A binder for this site on the DUF4232 domain-containing protein from Embleya faces a mixed surface. Methionine, leucine and alanine side chains lie among charged groups on strands and loops, so nonpolar surface must be covered without leaving polar atoms stripped of water and unpaired.

Target sequence: MTTPNASARPVGCPESGLRITAEEPDAAMGLRATSLTMVNCGDTTRTVTGYPGIRVLDAEQAALDVEIEPGAASILTMENFQAEPRPVTLRPGERAISAVAWRNTVTDGAGAARNGRYLDVAPLPGQSRQQIAIPGGIDLGNTRRLGMGPWHTAG

Starting nanobody (VHH) sequence: QVQLQESGGGLVQAGGSLRLSCAASGTITNIIIQGWYRQAPGKERELVAGIFVDGSANYADSVKSRFTISRDNAKNTVYLQMNSLKPEDTAVYYCAATTHTPRLTQYWGQGTQVTVSS

Here is the predicted structure of the unmutated complex.
């Protein structure tokens, strides 16, 4: 056990100090949605503004050709997706929340359905991603689209 | 919360038609999708059709072109018109509604039996 002032970053905390997890998706009539939680597990205050950086990976961990849509307007209407991004300041231990949604719709003539297994998520685009297995997978249908909401404080 | 009441199930010969209805009541202002699932004996419940508030609909491949979902916003009621019914459509049909809270919450009706005889 380290002393209170000796450990800057706990085991399992990324170099960024921001660990991301996802909840098991909710499912409803072809709509899927899950929350992302980002915890400041480091020892310094961090500020983020904007959307997570996301890729969808298949079972072989290869990236799928999926359009990632900030605001998710083509998928659903919910405030936590369509809200304007605002700065989120996280002291150690504090959390930010974002969300991800997709439809598993298959339409004629739009090609084969695609199935993901992991979300590969960074706090912001261009930062290191963290691979998150999604229970039940990511059944995108053949629309090949996934929407996301901006980060906001957990309260 | 949301209460759902199905009607319109029954026994029909193959090739026939039925129209299911699902009336929603309670705190219905947050509904974003309504639709139908079905569960045949020994099988898992599966989506049949859903209709979003924007009017777009989606269908299981097995019912596409035979079933039509529609919504009467004034009555808060969705309908499932089932044409060209086949014995494999035999199942309990459940109405469902999804509300938008921080998470999706899905409400269910009690189910209505549809039996298609050959």
């Amino acid at each position: 056990m380290t002393t209170p002032n000796a450990s800057a970053r706990p085991v399992g905390c990324p170099e960024s100090g921001l660990r991301i997890t996802a909840e098991e998706p909710d499912a409803a009539m072809g709509l899927r949605a899950t929350s992302l939680t980002m915890v400041n597990c480091g020892d310094t205050t961090r500020t983020v503004t904007g959307y997570p950086g996301i890729r969808v990976l298949d079972a072989e961990q290869a990236a799928l050709d999926v359009e990632i849509e900030p605001g998710a307007a083509s998928i659903l209407t919910m405030e936590n997706f369509q809200a304007e991004p605002r700065p989120v300041t996280l002291r150690p231990g504090e959390r930010a929340i974002s969300a991800v949604a997709w439809r598993n719709t298959v339409t004629d003539g739009a090609g084969a359905a695609r199935n993901g297994r992991y979300l590969d998520v960074a706090p912001l685009p261009g930062q290191s991603r963290q691979q998150i297995a999604i229970p039940g997978g990511i059944d995108l249908g053949n629309t090949r689209r996934l929407g996301m909401g901006p980060w906001h404080t957990a309260g | 919360q949301v209460q759902l009441q199905e009607s319109g199930g029954g026994l029909v010969q193959a090739g026939g038609s039925l129209r299911l209805s699902c009336a929603a009541s309670g705190t219905i202002t947050n509904i974003i999708i309504q639709g139908w699932y079905r569960q045949a004996p020994g099988k898992e419940r599966e989506l049949v059709a859903g209709i979003f508030v924007d009017g777009s609909a989606n269908y299981a491949d097995s019912v596409k072109s035979r079933f039509t979902i529609s919504r009467d916003n004034a009555k808060n009621t969705v309908y499932l018109q089932m044409n060209s019914l086949k014995p494999e459509d035999t199942a309990v049909y459940y109405c469902a509604a999804t509300t938008h809270t921080p998470r999706l919450t899905q409400y269910w009706g009690q189910g209505t039996q549809v039996t298609v005889s050959s």

All structures and binding effects described here are computed, and none is measured. Numbering runs sequentially along each chain and follows no antibody scheme. Each trial makes changes to the best binder so far, called the reference, and is compared with it.

Trial 1 combines I32V, G50Q, F52Y and L104Y. Binder I32 and G50 graze target L31 and M29, respectively, and F52 in CDR2 rests on target L31 and R103. In CDR3, L104 lies against target D26 and L31, with a backbone hydrogen bond to D26. Predicted affinity is lower, and the starting design remains the reference. No reliable pose emerges, so crowding by the three larger side chains is only a possibility.

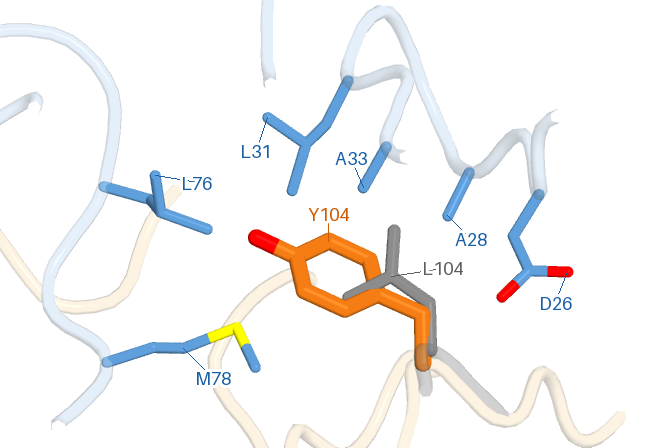
L104Y overlaid on the reference pose near target D26, L31 and A33, with the old side chain gray, the new one orange and target residues blue. These views use one predicted model apiece and draw its polar contacts as dashes; the discussion ignores those that don't recur across predictions.

Trial 2 makes the single change T98V in CDR3, where the threonine sits against target A28. Computed binding goes up, and V98 is carried forward. The valine keeps that contact and adds target M29. Replacing a hydroxyl with a methyl at nearly constant size probably suits these two nonpolar neighbors.

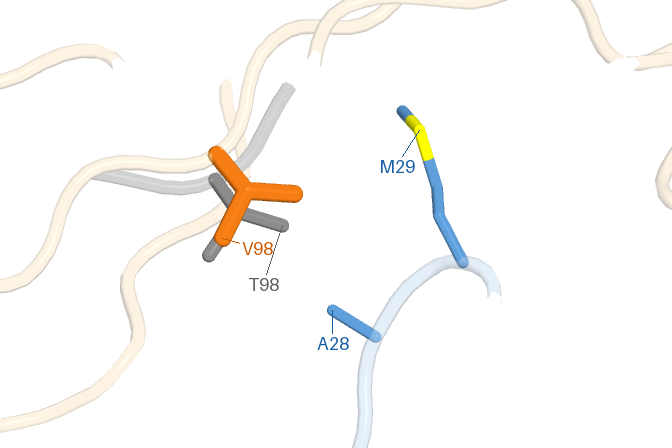
T98V beside target A28 and M29.

Trial 3 introduces D54A, A96R and H100F. Binder D54 forms a salt bridge with target R103, A96 brushes target M29, and H100 leans on target M78. The result is a large predicted loss. The variant cannot be placed with confidence; removing the salt bridge and putting a bulky cation beside methionine are both plausible causes.

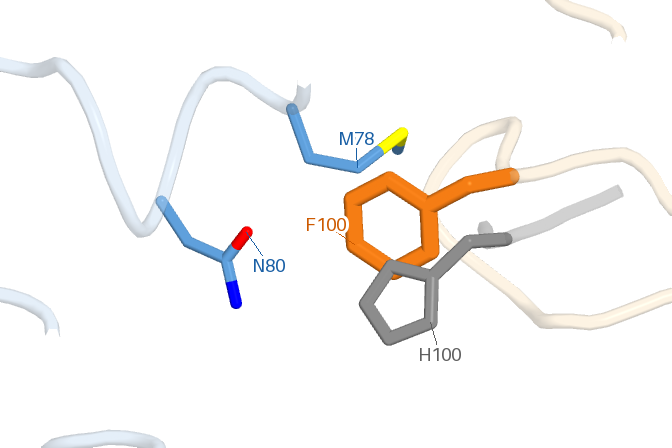
H100F superimposed on the reference pose, with target M78 and N80.

Trial 4 tests V53K and N58M in CDR2 with H100Y in CDR3. V53 has no consistent partner, N58 lightly touches target M29, G30 and N104, and H100 contacts target M78. Predicted affinity is much higher, and all three changes enter the reference. Y100 covers target M78, N80 and F81 and hydrogen-bonds to N80, M58 settles on target M29, and K53 skims target T77 and M78. The broader aromatic contact and added nonpolar burial may both contribute, although neither is isolated.

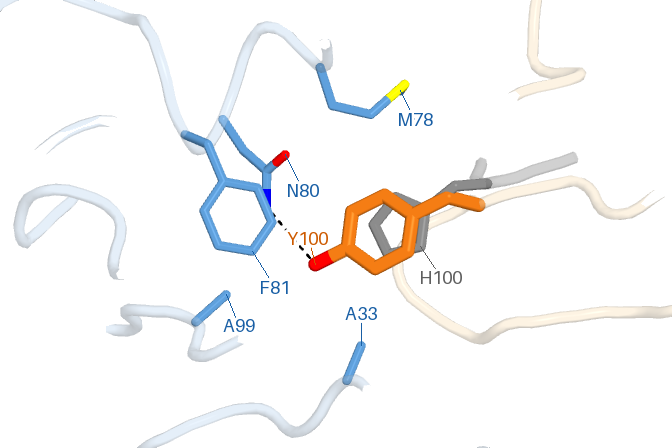
H100Y with target M78, N80 and F81.

Trial 5 comprises S56T, M58P and A96G. Binder S56 hydrogen-bonds to target R103, while M58 lies on target M29 and A96 just reaches it. The variant is inferior by the score. T56 loses the hydrogen bond, P58 has no lasting contact, and G96 remains marginal. Uncovering part of target M29 may matter, as may the constraint that proline places on the backbone.

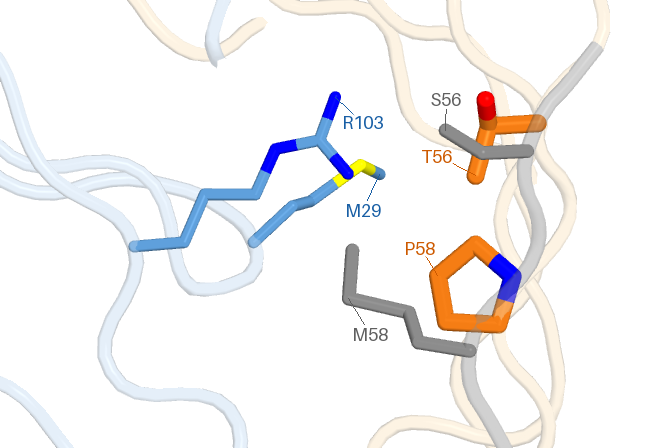
S56T and M58P near target M29 and R103.

Trial 6 applies I32L, F52L, P102A and Q106L. In this reference, I32 meets target L31 and M78, and F52 meets target L31 and R103. P102 grazes target D26 and N80, and Q106 grazes target A28 and M29. Computed binding goes down sharply. L32, L52 and A102 make only glancing contacts, L106 makes no steady one, and binder S56 and Y100 lose their hydrogen bonds. The loosening suggests that shape matters here as well as hydrophobicity.

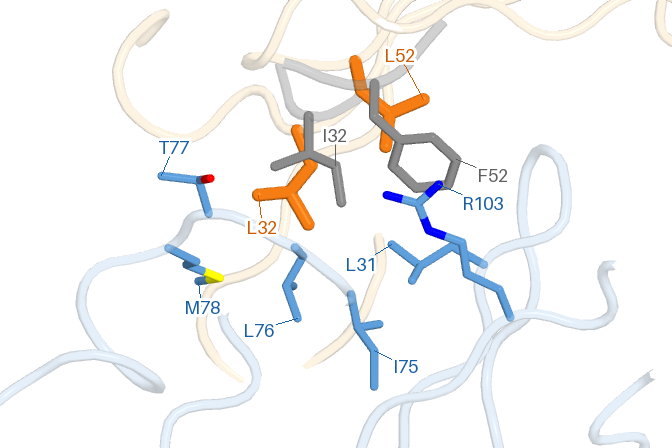
I32L and F52L among target L31, I75, L76, T77 and R103.

Trial 7 consists of G35D alone, at a CDR1 glycine in faint contact with target M29. Predicted affinity is much lower, and no dependable pose is found. The likely explanation is that the position has little room for a side chain, especially a carboxylate that would have to shed water beside a methionine.

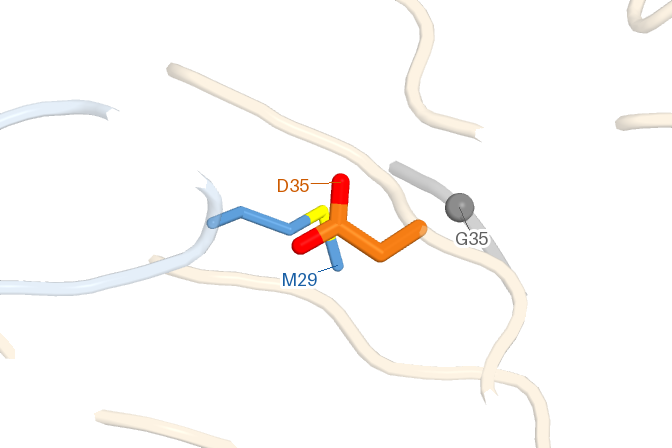
G35D laid onto the reference pose beside target M29.

Trial 8 brings together N30A, I33V and T99I. Binder N30 brushes target M78, I33 rests on target M29 and L31, and T99 has no regular partner. Computed binding is essentially unchanged, and the reference is kept. V33 retains only target M29, while A30 and I99 stay peripheral. Elsewhere, new packing on target L76 and G30 may offset the hydrogen bonds lost by binder S56 and Y100.

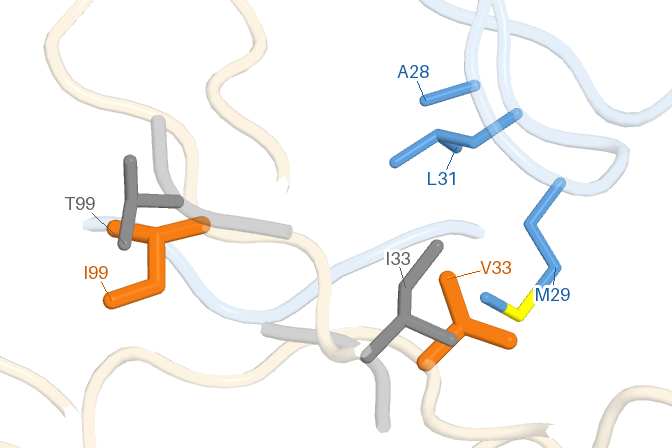
I33V and T99I with target A28, M29 and L31.

Trial 9 makes F52G, Y100R, R103K and L104H. F52 covers target L31 and R103, Y100 covers target M78, N80 and F81, and the binder's own R103 forms a salt bridge with target D26. L104 now nestles among target D26 to A28 and L31 to A33. The variant is far inferior by the score. The pose shifts: G52 loses contact, R100 takes over the pairing with target D26 from K103, and H104 holds only target A27. Losing so much nonpolar packing probably outweighs the new polar contacts.

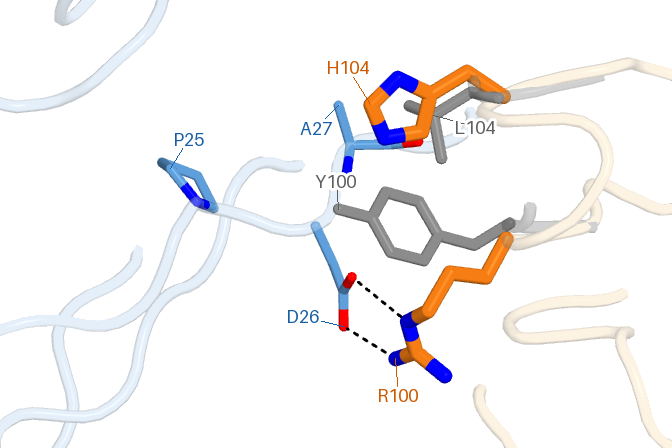
L104H and Y100R near target P25, D26 and A27, with the reference binder laid onto the variant's pose.

Trial 10 combines G35L, G50S, A96L and L104F. The first three positions each lightly touch target M29, and L104 sits between target D26 and A33. A large predicted loss follows, with no trustworthy pose. Every change adds volume, so overfilling is a reasonable inference.

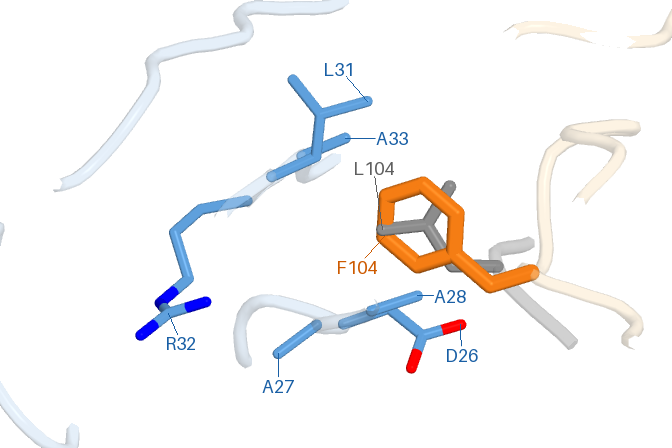
L104F among target D26, A27, A28, L31, R32 and A33.

Trial 11 tests I32Q, F52L, D54Y and Q106L. I32 contacts target L31 and M78, and F52 contacts target L31 and R103. D54 only skims target R103 in this reference, as Q106 does target A28 and M29. Computed binding goes down. Q32 hydrogen-bonds to the backbone of target T77, Y54 lies on that threonine, and L106 reaches target M29. These additions apparently fail to compensate as position 52 leaves target L31, M58 leaves target M29 and S56 loses its hydrogen bond.

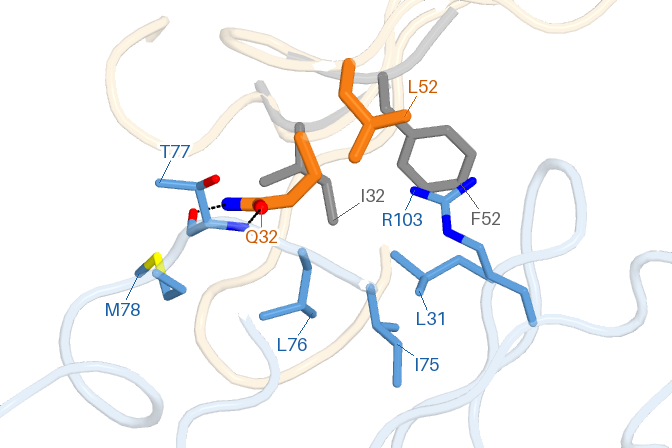
I32Q and F52L with target L31, T77, M78 and R103.

Trial 12 introduces F52V, Y100N and L104I. F52 lies over target L31 and R103, Y100 over target M78, N80 and F81, and L104 over the target strands bearing D26 and L31. Predicted affinity is much lower, and the binding geometry is uncertain. Removing two aromatic rings probably sacrifices buried surface, and the branching of isoleucine may fit less well.

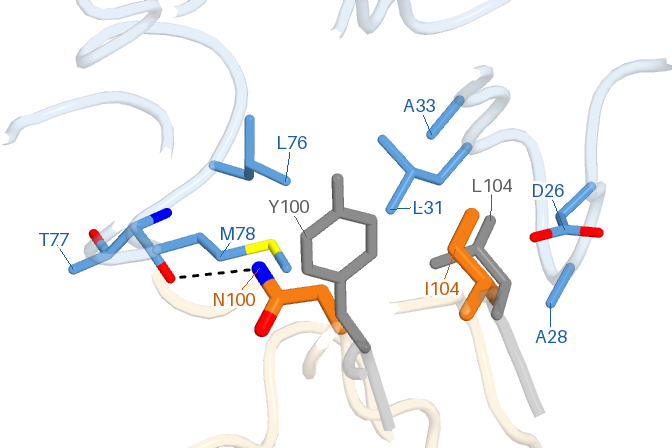
L104I and Y100N near target D26, L31, A33 and M78.

Trial 13 applies I32Y, G50V and R103H. Binder I32 touches target L31 and M78, G50 grazes target M29, and binder R103 pairs with target D26. The outcome is a large predicted loss, even though Y32 spreads over target L76 to M78 and hydrogen-bonds to the T77 backbone. H103 offers target D26 a hydrogen bond in place of the salt bridge, M58 moves off target M29, and Y100 releases target N80. The missing charge pair may contribute, since histidine is mostly neutral.

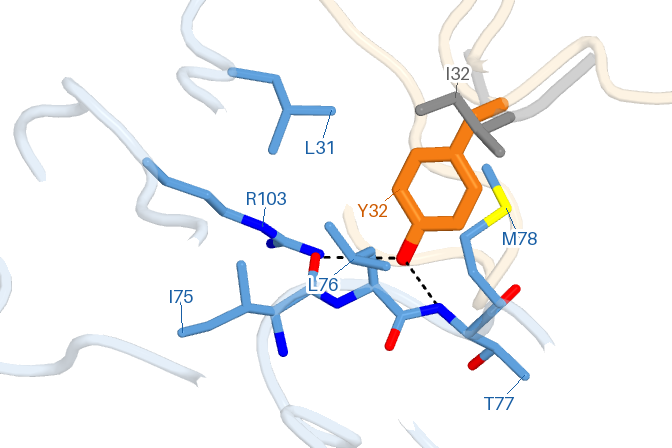
I32Y beside target L31, L76, T77 and M78.

Trial 14 comprises Q34I, Y100V and L104Q. Binder Q34 just reaches target M29, Y100 engages target M78, N80 and F81, and L104 lies against the strands around target A27 and L31. Computed binding goes down steeply, and no convincing pose is obtained. Valine may be too short to stand in for tyrosine, while glutamine would bring an amide into largely nonpolar surroundings.

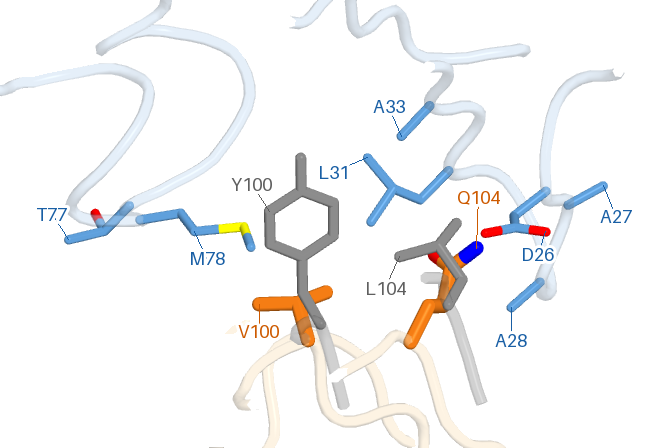
L104Q and Y100V with target D26, A27, L31, A33 and M78.

Trial 15 makes Q34D, F52L, Y100P and L104G. The original residues respectively brush target M29, rest on target L31 and R103, cover target M78, N80 and F81, and span the target strands at D26 and L31. This variant is far inferior by the score. Its pose is unresolved, but trimming three packing side chains while adding a charge near methionine plausibly explains the result.

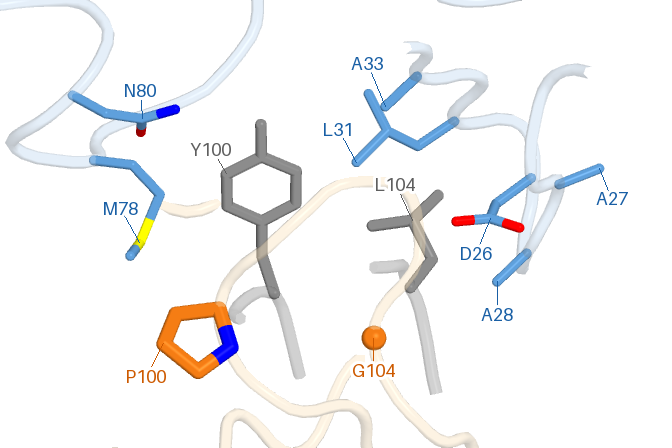
L104G and Y100P overlaid on the reference pose, with target D26, L31, M78 and N80.

Trial 16 combines I28T, I32N and I33A in CDR1 with T101R in CDR3. Binder I28 and T101 have no persistent partners, I32 meets target L31 and M78, and I33 meets target M29 and L31. The variant is superior by the score and becomes the reference. N32 lies against target L76 and T77 and hydrogen-bonds to the T77 backbone. Binder A33 keeps only faint contacts, and T28 and R101 make no steady ones. F52 adds target G30 and T105, and M58 adds target G30, although Y100 loses target N80.

Smaller CDR1 side chains may let CDR2 settle closer. The new hydrogen bond cannot be credited alone, because Q32 and Y32 also form it in variants with lower predicted affinity.

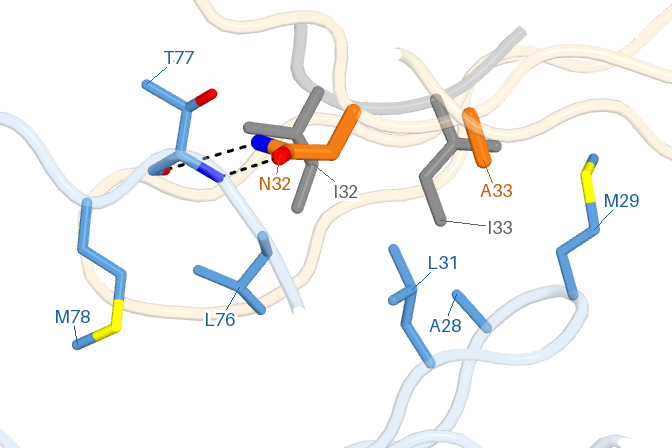
I32N and I33A among target M29, L31, L76 and T77.

Trial 17 tests N32L, F52Q and Q106Y. N32 holds target L76 and T77, and F52 covers target G30, L31, R103 and T105. Q106 now rests on target A28 and hydrogen-bonds to the backbone of target M29. Predicted affinity is much lower. L32, Q52 and Y106 are left against target M78, R103 and A28, respectively. Both hydrogen bonds to the target backbone disappear along with most of the ring's contacts, which together probably accounts for the decline.

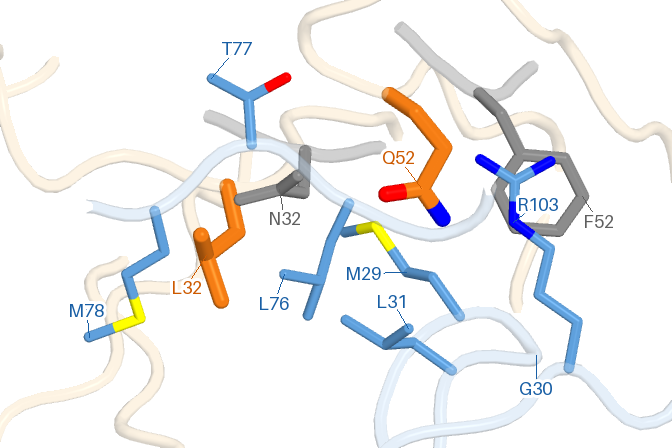
F52Q and N32L near target G30, L31, T77, M78 and R103.

Trial 18 introduces N30S, G35Q, V98S and L104E. Binder N30 and G35 graze target E79 and M29, respectively, V98 sits on target A28 and M29, and L104 contacts target D26, A27 and L31 to A33. There is a large predicted loss, and the variant has no well-defined pose. Glutamate could be repelled by target D26, and polar groups at positions 35 and 98 would be poor partners for target M29.

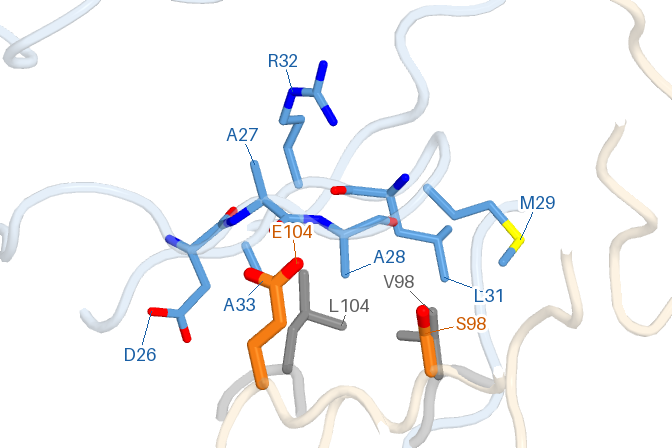
L104E and V98S superimposed on the reference pose, with target D26, A28, M29 and L31.

The best design overall is that of trial 16, which carries I28T, I32N, I33A, V53K, N58M, T98V, H100Y and T101R. Its predicted affinity is much higher than that of the starting nanobody, and its interface is modelled with confidence.

Final sequence: QVQLQESGGGLVQAGGSLRLSCAASGTTTNINAQGWYRQAPGKERELVAGIFKDGSAMYADSVKSRFTISRDNAKNTVYLQMNSLKPEDTAVYYCAAVTYRPRLTQYWGQGTQVTVSS

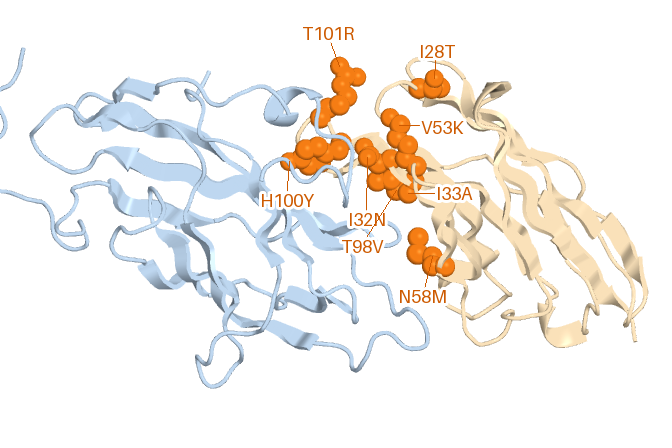
The final complex, with the target pale blue, the binder pale orange and the side chains that differ from the start as orange spheres.

The predictions favor a binder that surrounds target A28, M29 and L31 with well-fitted nonpolar side chains: valine at 98, methionine at 58, phenylalanine at 52 and leucine at 104. Tyrosine at 100 extends that cover to target L76, M78 and F81. Only the valine's benefit is shown in isolation. Every variant that replaces F52, Y100 or L104 has lower predicted affinity, but each also carries other changes.

Around this center, the favored design matches the target's polar groups. Binder R103 pairs with target D26, which also hydrogen-bonds to the L104 backbone, and binder D54 pairs with target R103. Binder N32 hydrogen-bonds to the target backbone at T77, while Q106 and framework Y37 do so at M29. Binder position 33 tolerates a small side chain.

The predictions argue against aspartate at binder position 35 and, less directly, against bulk or charge at the small positions 35, 50 and 96 bordering target M29. They also disfavor combinations that remove the aromatic rings, the leucine at 104 or the arginine facing target D26, even when new contacts appear elsewhere.